The starting design is a 120-residue nanobody (VHH) against ribose-5-phosphate isomerase A from Listeria monocytogenes serotype 4b, and it is modelled sitting on the target mainly through CDR2 and CDR3. Every structure here is a prediction, and every outcome is inferred from those structures rather than measured.

Target sequence: MINQKKIAGEKACEWIKDGMVVGLGTGSTVYYTIEKLGEMVNNGLHITGVATSEETSKQAQNLGIPLKSLNDVAEIDITIDGADEIDTDFQGIKGGGGALLREKMVASASLKNIWVVSEEKLVRNLGKFPLPIEVIPFGWKQIERTLEKEHVQTILRRQSSGEIYVTNNGNYILDIVNQTFRDAEMWQEKLAQIPGIVEHGLFLHYVDIIVCAKANGEIELIKK

Starting nanobody: QVQLQESGGGLVQPGGSLRLSCAASGFTFSDAAMNWVRQAPEKGLEWVSAIKSDGSNAYYKDSVKGRFTVSRDNAKNTLYLQMNSLKPEDAAQYYCAKGQYPHRGIFDYRGQGTQVTVSS

Co-folded model of the target and the binder:
């Protein structure tokens, strides 16, 4: 049985060198990256991690990976993260795990961004995966109404218990569903103009290297 | 006000060399990561290289690795790009840009650029 996430996640560690500040993404694929980095640190690798979520921070701490806050680093050498979709123009959707704001802030502070994915994340057009938007709780229904007036369907994200999902930043997520994002730049502009939207899951022009594990166990490196 | 001024472009033959400079003012240069980007007639804006604020690490697009070297002189507030073994596909307008990870295609802080032409 081939574990594509493990293969992709561990491959990305080949870019990590002693002395780097490393952004640590969130999600099931990057989980394996962080596990491998923990082994490398226990074997003498000297790095400083910057986590994208409280879950990632906990994993890294348990593995003995030294962490610093994004506030305490000048810049990040390399960030390794996952994605929910990637198109042929290196545009992506992230935020299925709810960490999109911190993921985008860490990626923005990074000199290089590597995404680890299994091959089903490669798509022709973005939008099969719902687009998360992080919104402040105050007035979130007005944001929903604004989008509905333009025929944009959203669903408020909830936990399996039925409770409203709350991000590590104390915010809610509206997922845009049933939409193809053919003009992703237009969508980024549109969302940026709506008061109360803190950030969105469109990651345009962030990724430098895609480490893609295929179903047959092969790695494809896709570079800009 | 951030100001960046590129220079050192010109006409070279394939295999030739050029050294680009970027004079920076209006910000603390030694606190900022710096980038080189380029725009060719047939392509959009393309990231080329980045260097950490203290010069400790540099990063390159694969197509220029081994041929281009980015460096900085923080005492002179100047960023450099040494371009060797130039190819026709390297012909472009070259810009320096301030920041850790500028969005390709959206740059708030770059200069006017300097033209590099490679012809036989």
């Amino acid at each position: 049985m081939i574990n594509q996430k493990k293969i992709a996640g561990e491959k990305a560690c080949e870019w990590i060198k002693d002395g780097m500040v490393v952004g640590l993404g969130t999600g099931s694929t990057v989980y394996y990256t962080i596990e491998k980095l923990g082994e490398m640190v226990n074997n003498g690798l000297h790095i400083t991690g910057v986590a994208t979520s409280e879950e990632t921070s906990k994993q890294a701490q348990n593995l003995g990976i030294p962490l610093k806050s994004l506030n305490d680093v000048a810049e990040i050498d390399i960030t390794i993260d996952g994605a929910d979709e990637i198109d042929t123009d290196f545009q992506g959707i992230k935020g299925g795990g709810g960490a999109l704001l911190r993921e985008k802030m860490v990626a923005s502070a990074s000199l290089k961004n590597i995404w680890v994915v299994s091959e089903e994340k490669l798509v022709r057009n973005l939008g099969k995966f719902p687009l998360p938007i992080e919104v402040i709780p105050f007035g979130w229904k007005q944001i929903e109404r604004t989008l509905e007036k333009e025929h944009v369907q959203t669903i408020l994200r909830r936990q399996s218990s039925g409770e409203i999902y709350v991000t590590n930043n104390g915010n809610y997520i509206l997922d845009i569903v049933n939409q193809t994002f053919r003009d992703a730049e237009m969508w980024q502009e549109k969302l940026a103009q709506i008061p109360g939207i803190v950030e969105h899951g469109l990651f345009l022009h962030y990724v430098d290297i895609i480490v893609c594990a295929k179903a047959n166990g092969e790695i494809e490196l896709i570079k800009k | 006000q951030v100001q960046l001024q590129e220079s050192g472009g010109g006409l070279v033959q394939p295999g030739g060399s050029l050294r680009l400079s970027c004079a920076a003012s209006g910000f603390t240069f030694s606190d900022a990561a710096m980038n080189w980007v380029r725009q060719a007639p047939e392509k959009g804006l393309e990231w080329v290289s980045a260097i950490k604020s203290d010069g400790s690490n540099a990063y390159y697009k694969d197509s220029v690795k081994g041929r281009f070297t980015v460096s900085r002189d923080n005492a002179k507030n100047t960023l450099y790009l040494q371009m060797n073994s130039l190819k026709p596909e390297d012909a472009a307008q070259y810009y320096c840009a301030k920041g850790q990870y500028p969005h390709r295609g959206i740059f708030d802080y770059r200069g006017q650029g300097t033209q590099v032409t490679v012809s036989s």

Numbering runs sequentially along each chain, with no antibody scheme. In CDR2, K52 forms a salt bridge with target D77 and lies against target E75 and L111. Binder N57 and Y59 hydrogen-bond to the same aspartate, while binder S53 hydrogen-bonds to target E75, which also has the like charge of binder D54 nearby. In CDR3, Q100, Y101, H103 and R104 rest on target A109, S108, Y206 and H205, respectively. The framework adds a salt bridge from D62 to target K223.

Once Y101A is introduced in trial 1, the nanobody is predicted to bind about as tightly as before. The tyrosine leans on target S108, whereas alanine finds no lasting partner. Losing a whole aromatic ring at no clear cost suggests that it contributes little here. The starting design remains the current lead.

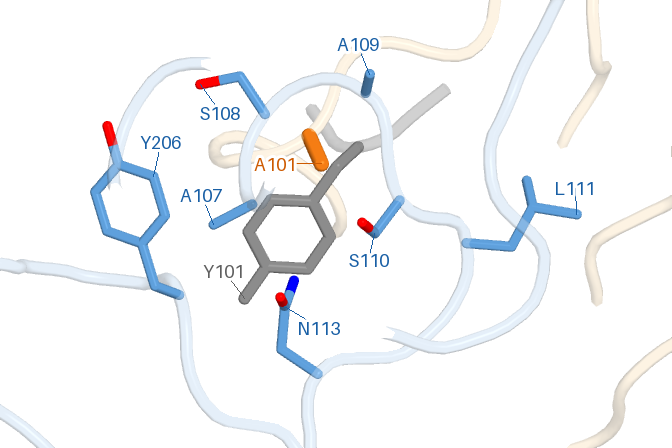
Y101A is shown near target S108, L111 and Y206, with the old side chain gray, the new one orange and target residues blue. The close-ups each come from a single predicted structure, whose polar contacts are dashed; the text counts only contacts that most of the models share.

Trial 2 pairs Y101W with R104F, and this variant's predicted affinity is lower than the current lead's. The original residues touch target S108 and H205, but with two new aromatics in CDR3 the nanobody cannot be placed reliably. That leaves no new contacts to interpret and no way to divide the blame, and both mutations are dropped.

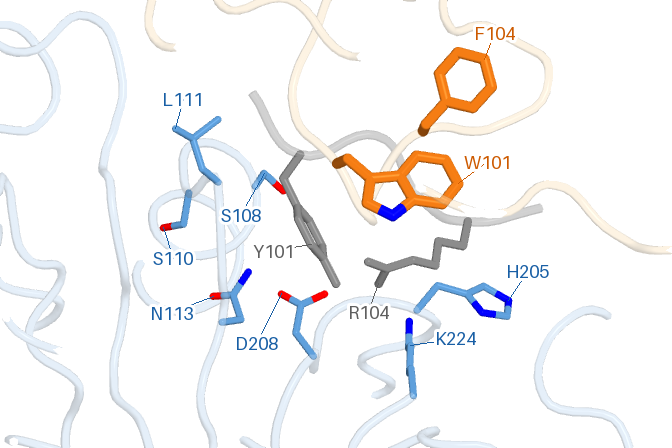
Y101W and R104F are shown with target S108, L111, H205 and D208.

In trial 3, the predicted effect of Y101R is that binding gets stronger. Where tyrosine simply rests on target S108, arginine makes a salt bridge with target D208 and a hydrogen bond to the backbone of target L111. Binder R104 also picks up contact with target Q188. The likely explanation is that a long, positively charged side chain can satisfy polar partners that tyrosine and alanine leave unused. Y101R is carried forward in the current lead.

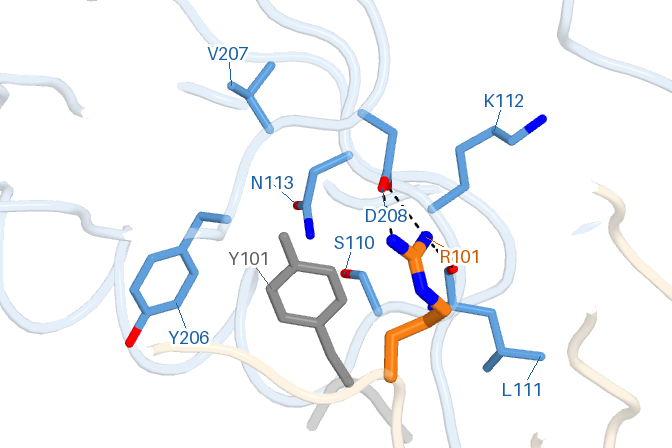
Y101R is shown among target S110, L111, Y206 and D208.

The thing to know about trial 4, N57Y with Q100L, is that it greatly weakens the modelled interaction. In the current lead, N57 hydrogen-bonds to target D77 and Q100 lies against target S108 and A109; the variant has no dependable binding position. A bulky ring may crowd the polar network around that aspartate, but neither mutation is tested alone. Neither is kept.

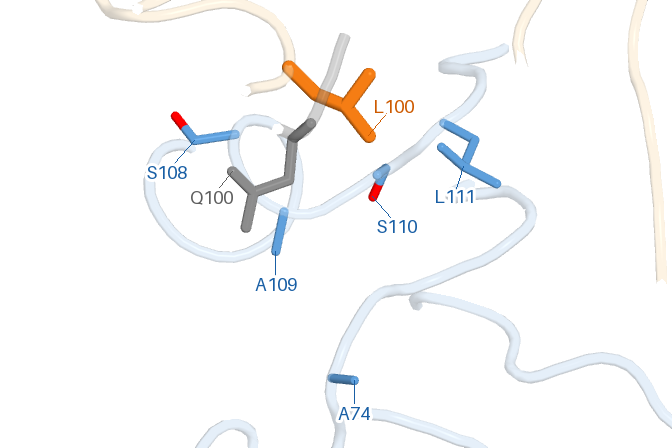
Q100L is shown beside target S108, A109 and L111.

For trial 5, the model says R104V leaves the interface about as strong as it was. Arginine's contact with target Q188 gives way to a valine contact with target H205. Since a small, uncharged residue does about equally well, neither length nor charge seems essential at this position. The current lead keeps R104.

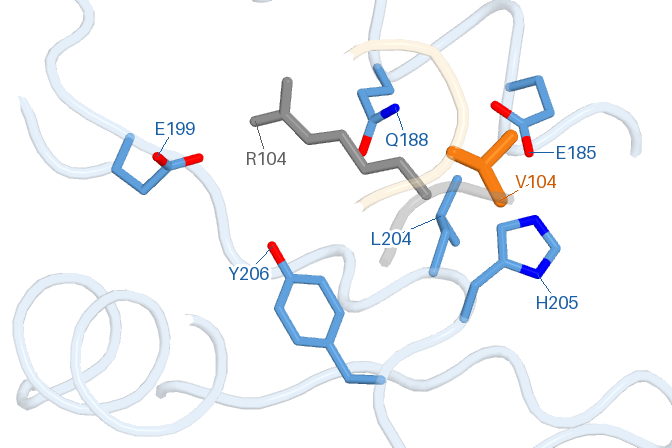
R104V is shown with target Q188, H205 and Y206.

The interaction made by the Q100I variant in trial 6 is predicted to gain strength over the current lead. Glutamine touches target S108 and A109, while isoleucine settles against target A109 and L111. Both of those are nonpolar, so a hydrocarbon side chain plausibly suits them better than an amide does. Elsewhere, binder N57 gains close contact with target D77, and framework K61 loses its hydrogen bond to the backbone of target K224. The current lead now carries Q100I and Y101R.

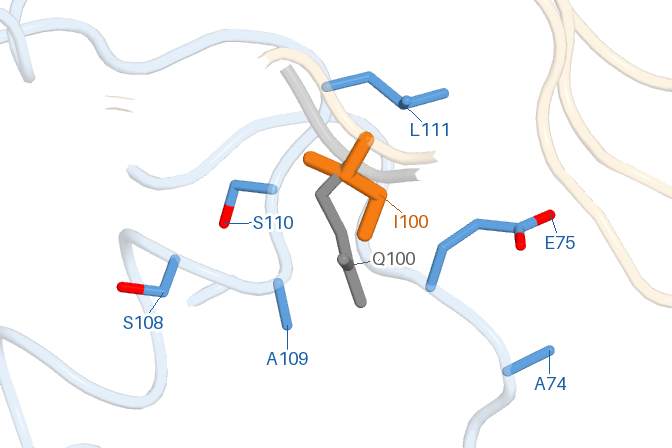
Q100I is shown next to target S108, A109 and L111.

Once K52R and H103V are introduced in trial 7, the nanobody becomes a much weaker binder in the prediction. R52 keeps the lysine's contacts and adds a salt bridge with target E75, and binder I100 gains contact with target E75 and S110. V103, meanwhile, loses the histidine's contact with target Y206 and finds no stable replacement. These contacts do not explain so large a drop, a reminder that an extra salt bridge need not mean a better design. The current lead is unchanged.

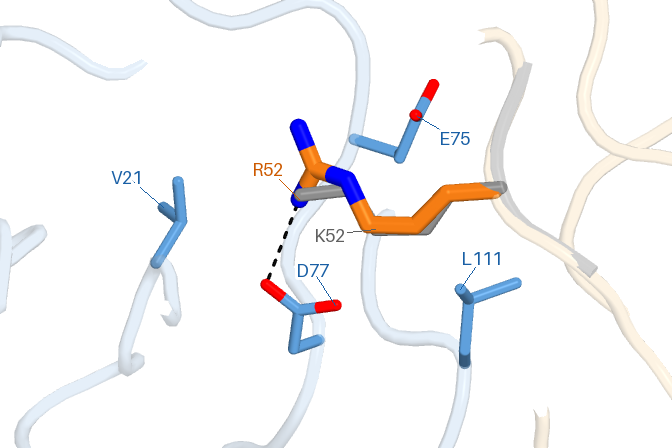
K52R is shown with target E75, D77 and L111.

Trial 8 combines R101K and H103F, and the computed affinity comes out lower than the current lead's. Lysine touches target S108 and Y206 and hydrogen-bonds to the latter's backbone, but the salt bridge with target D208 is gone. Phenylalanine gives up the histidine's contact with target Y206 and only grazes target H205, while CDR2 loses some packing on target D77 and I78. Positive charge at 101 may be insufficient without arginine's reach, although H103F could share the blame. Both are set aside.

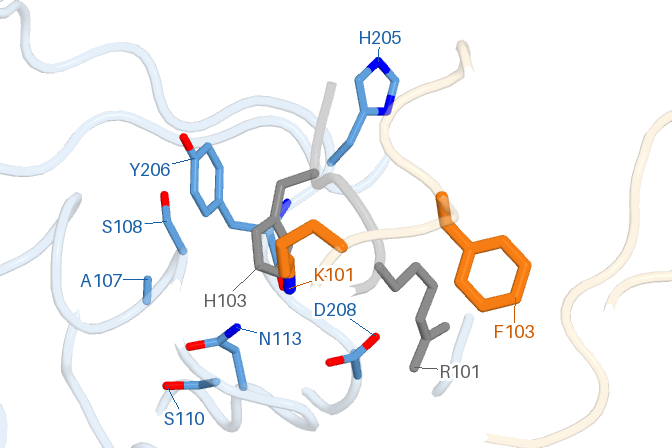
R101K and H103F are shown near target S108, H205, Y206 and D208, with the old binder laid onto the new pose.

The expected effect of K52H, in trial 9, is that binding gets far weaker. Lysine lies along target E75 and L111 and pairs with target D77, whereas the histidine variant yields no trustworthy placement. Histidine is shorter and mostly neutral, so it probably cannot serve this acidic patch in the same way. K52 stays.

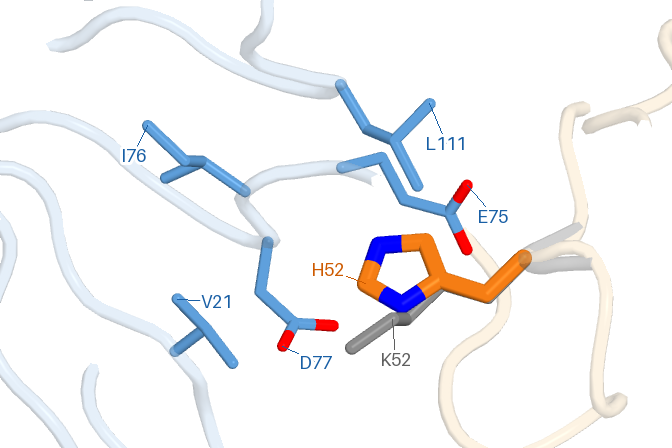
K52H is shown by target E75, D77 and L111, with the variant laid onto the earlier design's pose.

What to know about H103R, trial 10, is that it leaves the predicted strength of the interaction about where it was. Histidine rests on target Y206, while arginine merely brushes target L204, H205 and Y206, and binder N57 loses its packing against target D77. Close contact from position 103 therefore looks dispensable. With no clear gain, the current lead keeps H103.

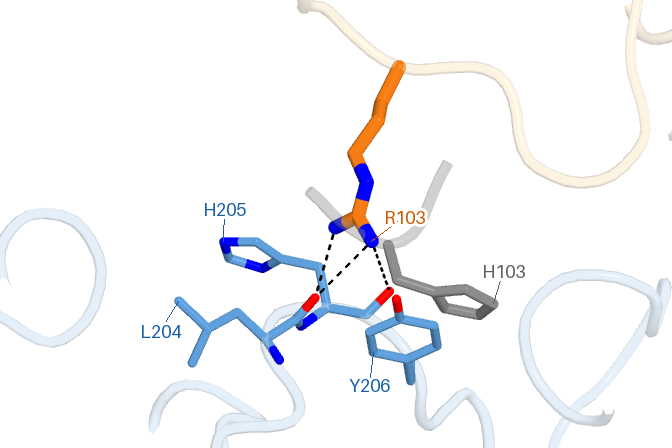
H103R is shown with target L204, H205 and Y206, with the old binder superposed on the new pose.

In trial 11, the model says Y59R with I100M severely weakens the interface. In the current lead, Y59 hydrogen-bonds to target D77 and lies against target I78 and L111, and I100 sits on target A109 and L111. The variant cannot be positioned with any confidence. Losing a ring that provides both packing and a hydrogen bond is a plausible cause, but the more flexible methionine may matter too. Neither mutation goes forward.

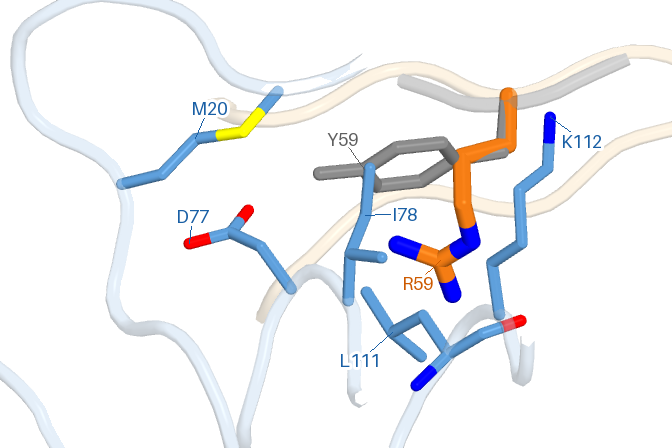
Y59R is shown near target M20, D77, I78 and L111, with the variant placed on the earlier design's pose.

The interaction made by the S53R variant in trial 12 loses a great deal of predicted strength against the current lead. Serine holds target E75 through both backbone and side-chain hydrogen bonds, and with arginine no reliable complex emerges. A positive charge beside a glutamate sounds attractive, but this close approach probably needs a small residue. S53 is retained.

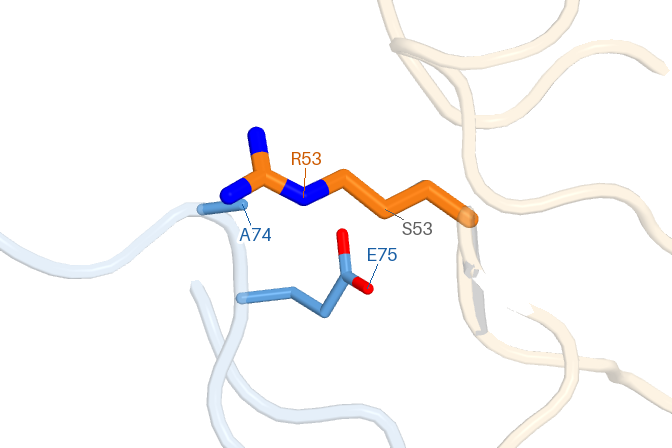
S53R is shown beside target A74 and E75, with the variant laid onto the earlier design's pose.

Once R101Y and H103R go in together in trial 13, the nanobody is predicted to be a far weaker binder. Tyrosine returns to target S108 and gives up the salt bridge with target D208. R103 takes over that bridge and touches target L111, yet this does not compensate. Since H103R alone is roughly neutral, the loss of R101 is the likely cause, and it seems to matter which position supplies the arginine. The current lead stands.

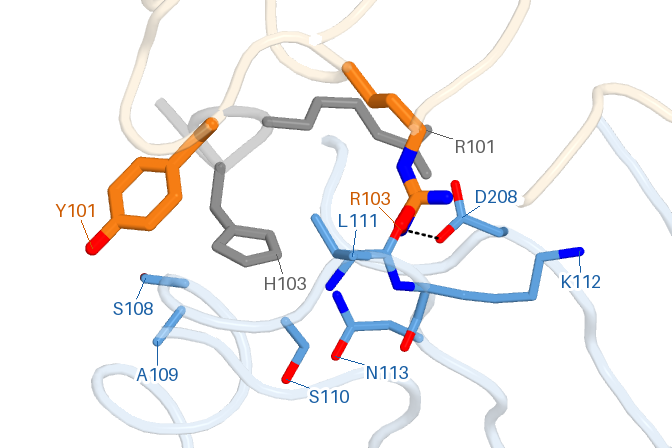
R101Y and H103R are shown with target S108, L111 and D208, with the old binder laid onto the new pose.

Trial 14 brings in A33Y and R104S, and the variant's computed affinity is much lower than the current lead's. Beforehand, A33 in CDR1 just skims target E75 and L111, and binder R104 forms a salt bridge with target E189. Afterwards the binding position is too uncertain to read. Position 104 tolerated valine in an earlier lead, so crowding by the tyrosine is the likelier culprit, though it is not isolated. Both mutations are discarded.

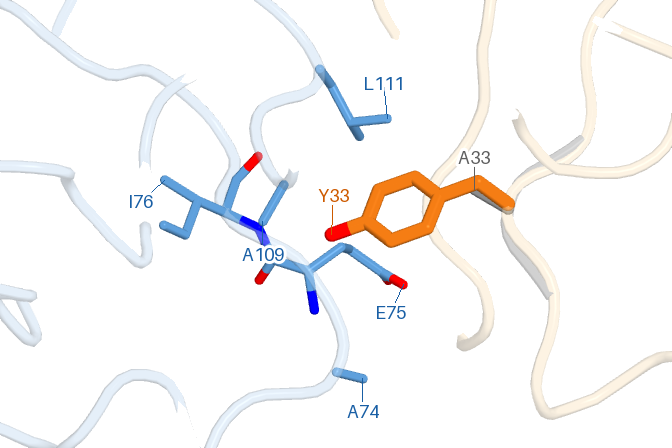
A33Y is shown near target E75, A109 and L111, with the variant placed on the earlier design's pose.

In trial 15, the predicted effect of N57R with I100P is that binding gets stronger. Arginine replaces the asparagine's hydrogen bond to target D77 with a salt bridge, lies against target M20 and hydrogen-bonds to the backbone of target D18. Proline keeps the isoleucine's contact with target A109 but lets go of target L111.

The neighbours adjust as well. Binder A33 settles against target E75, and binder R101 gains contact with target S108 and a hydrogen bond to the backbone of target L111. Binder Y59 and H103 lose their packing on target I78 and Y206, respectively. Arginine may suit the acidic site and proline may steady CDR3, but their contributions cannot be separated. Both are kept.

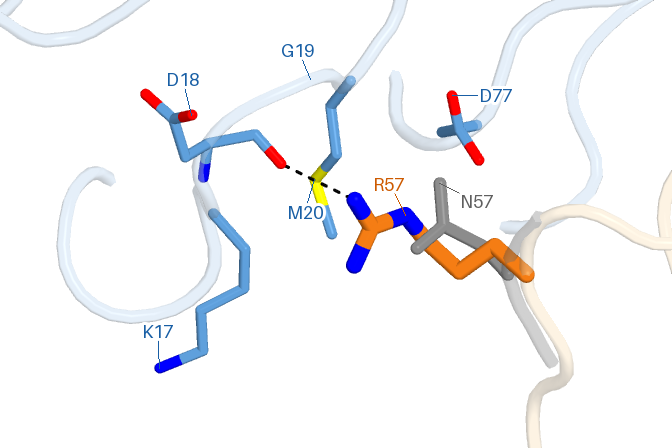
N57R is shown with target D18, M20 and D77.

That variant is the best design overall, differing from the start by N57R, Q100P and Y101R. It is predicted to bind far better than the starting nanobody, though confidence in its modelled interface is only moderate.

Final nanobody: QVQLQESGGGLVQPGGSLRLSCAASGFTFSDAAMNWVRQAPEKGLEWVSAIKSDGSRAYYKDSVKGRFTVSRDNAKNTLYLQMNSLKPEDAAQYYCAKGPRPHRGIFDYRGQGTQVTVSS

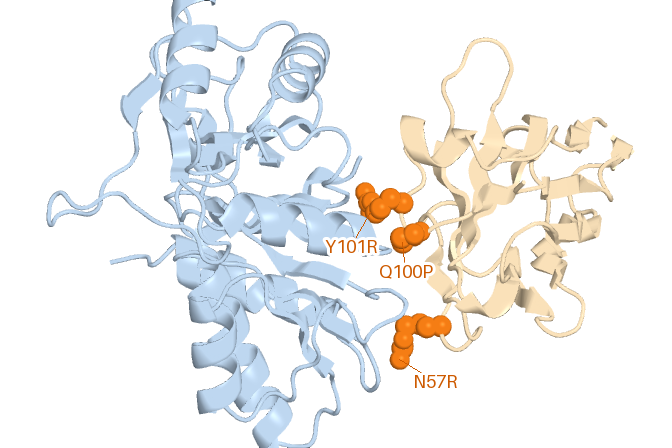
The whole final complex is shown with the target pale blue, the binder pale orange and the side chains that differ from the start as orange spheres.

The predictions favor a binder that engages two acidic sites on the target, E75 with D77 and, separately, D208, while covering nonpolar surface at target A109 and L111. In CDR2, that means lysine at 52 and a small hydrogen-bonding residue at 53, with tyrosine at 59 and arginine at 57 supported only by paired mutations. In CDR3, it means arginine at 101, which in the final model bridges to target D208 and hydrogen-bonds to the backbone of target S110, L111 and Y206. Binder position 100 does well with isoleucine, or with proline alongside R57; leucine and methionine appear only in losing pairs.

Binder positions 103 and 104 look more forgiving, accepting arginine and valine, respectively. What the predictions disfavor is replacing binder K52 or R101, putting a large residue at 53 and, less certainly, adding aromatic bulk at 33 or 57. Positive charge appears to help only where the side chain has the room and reach to meet its partner.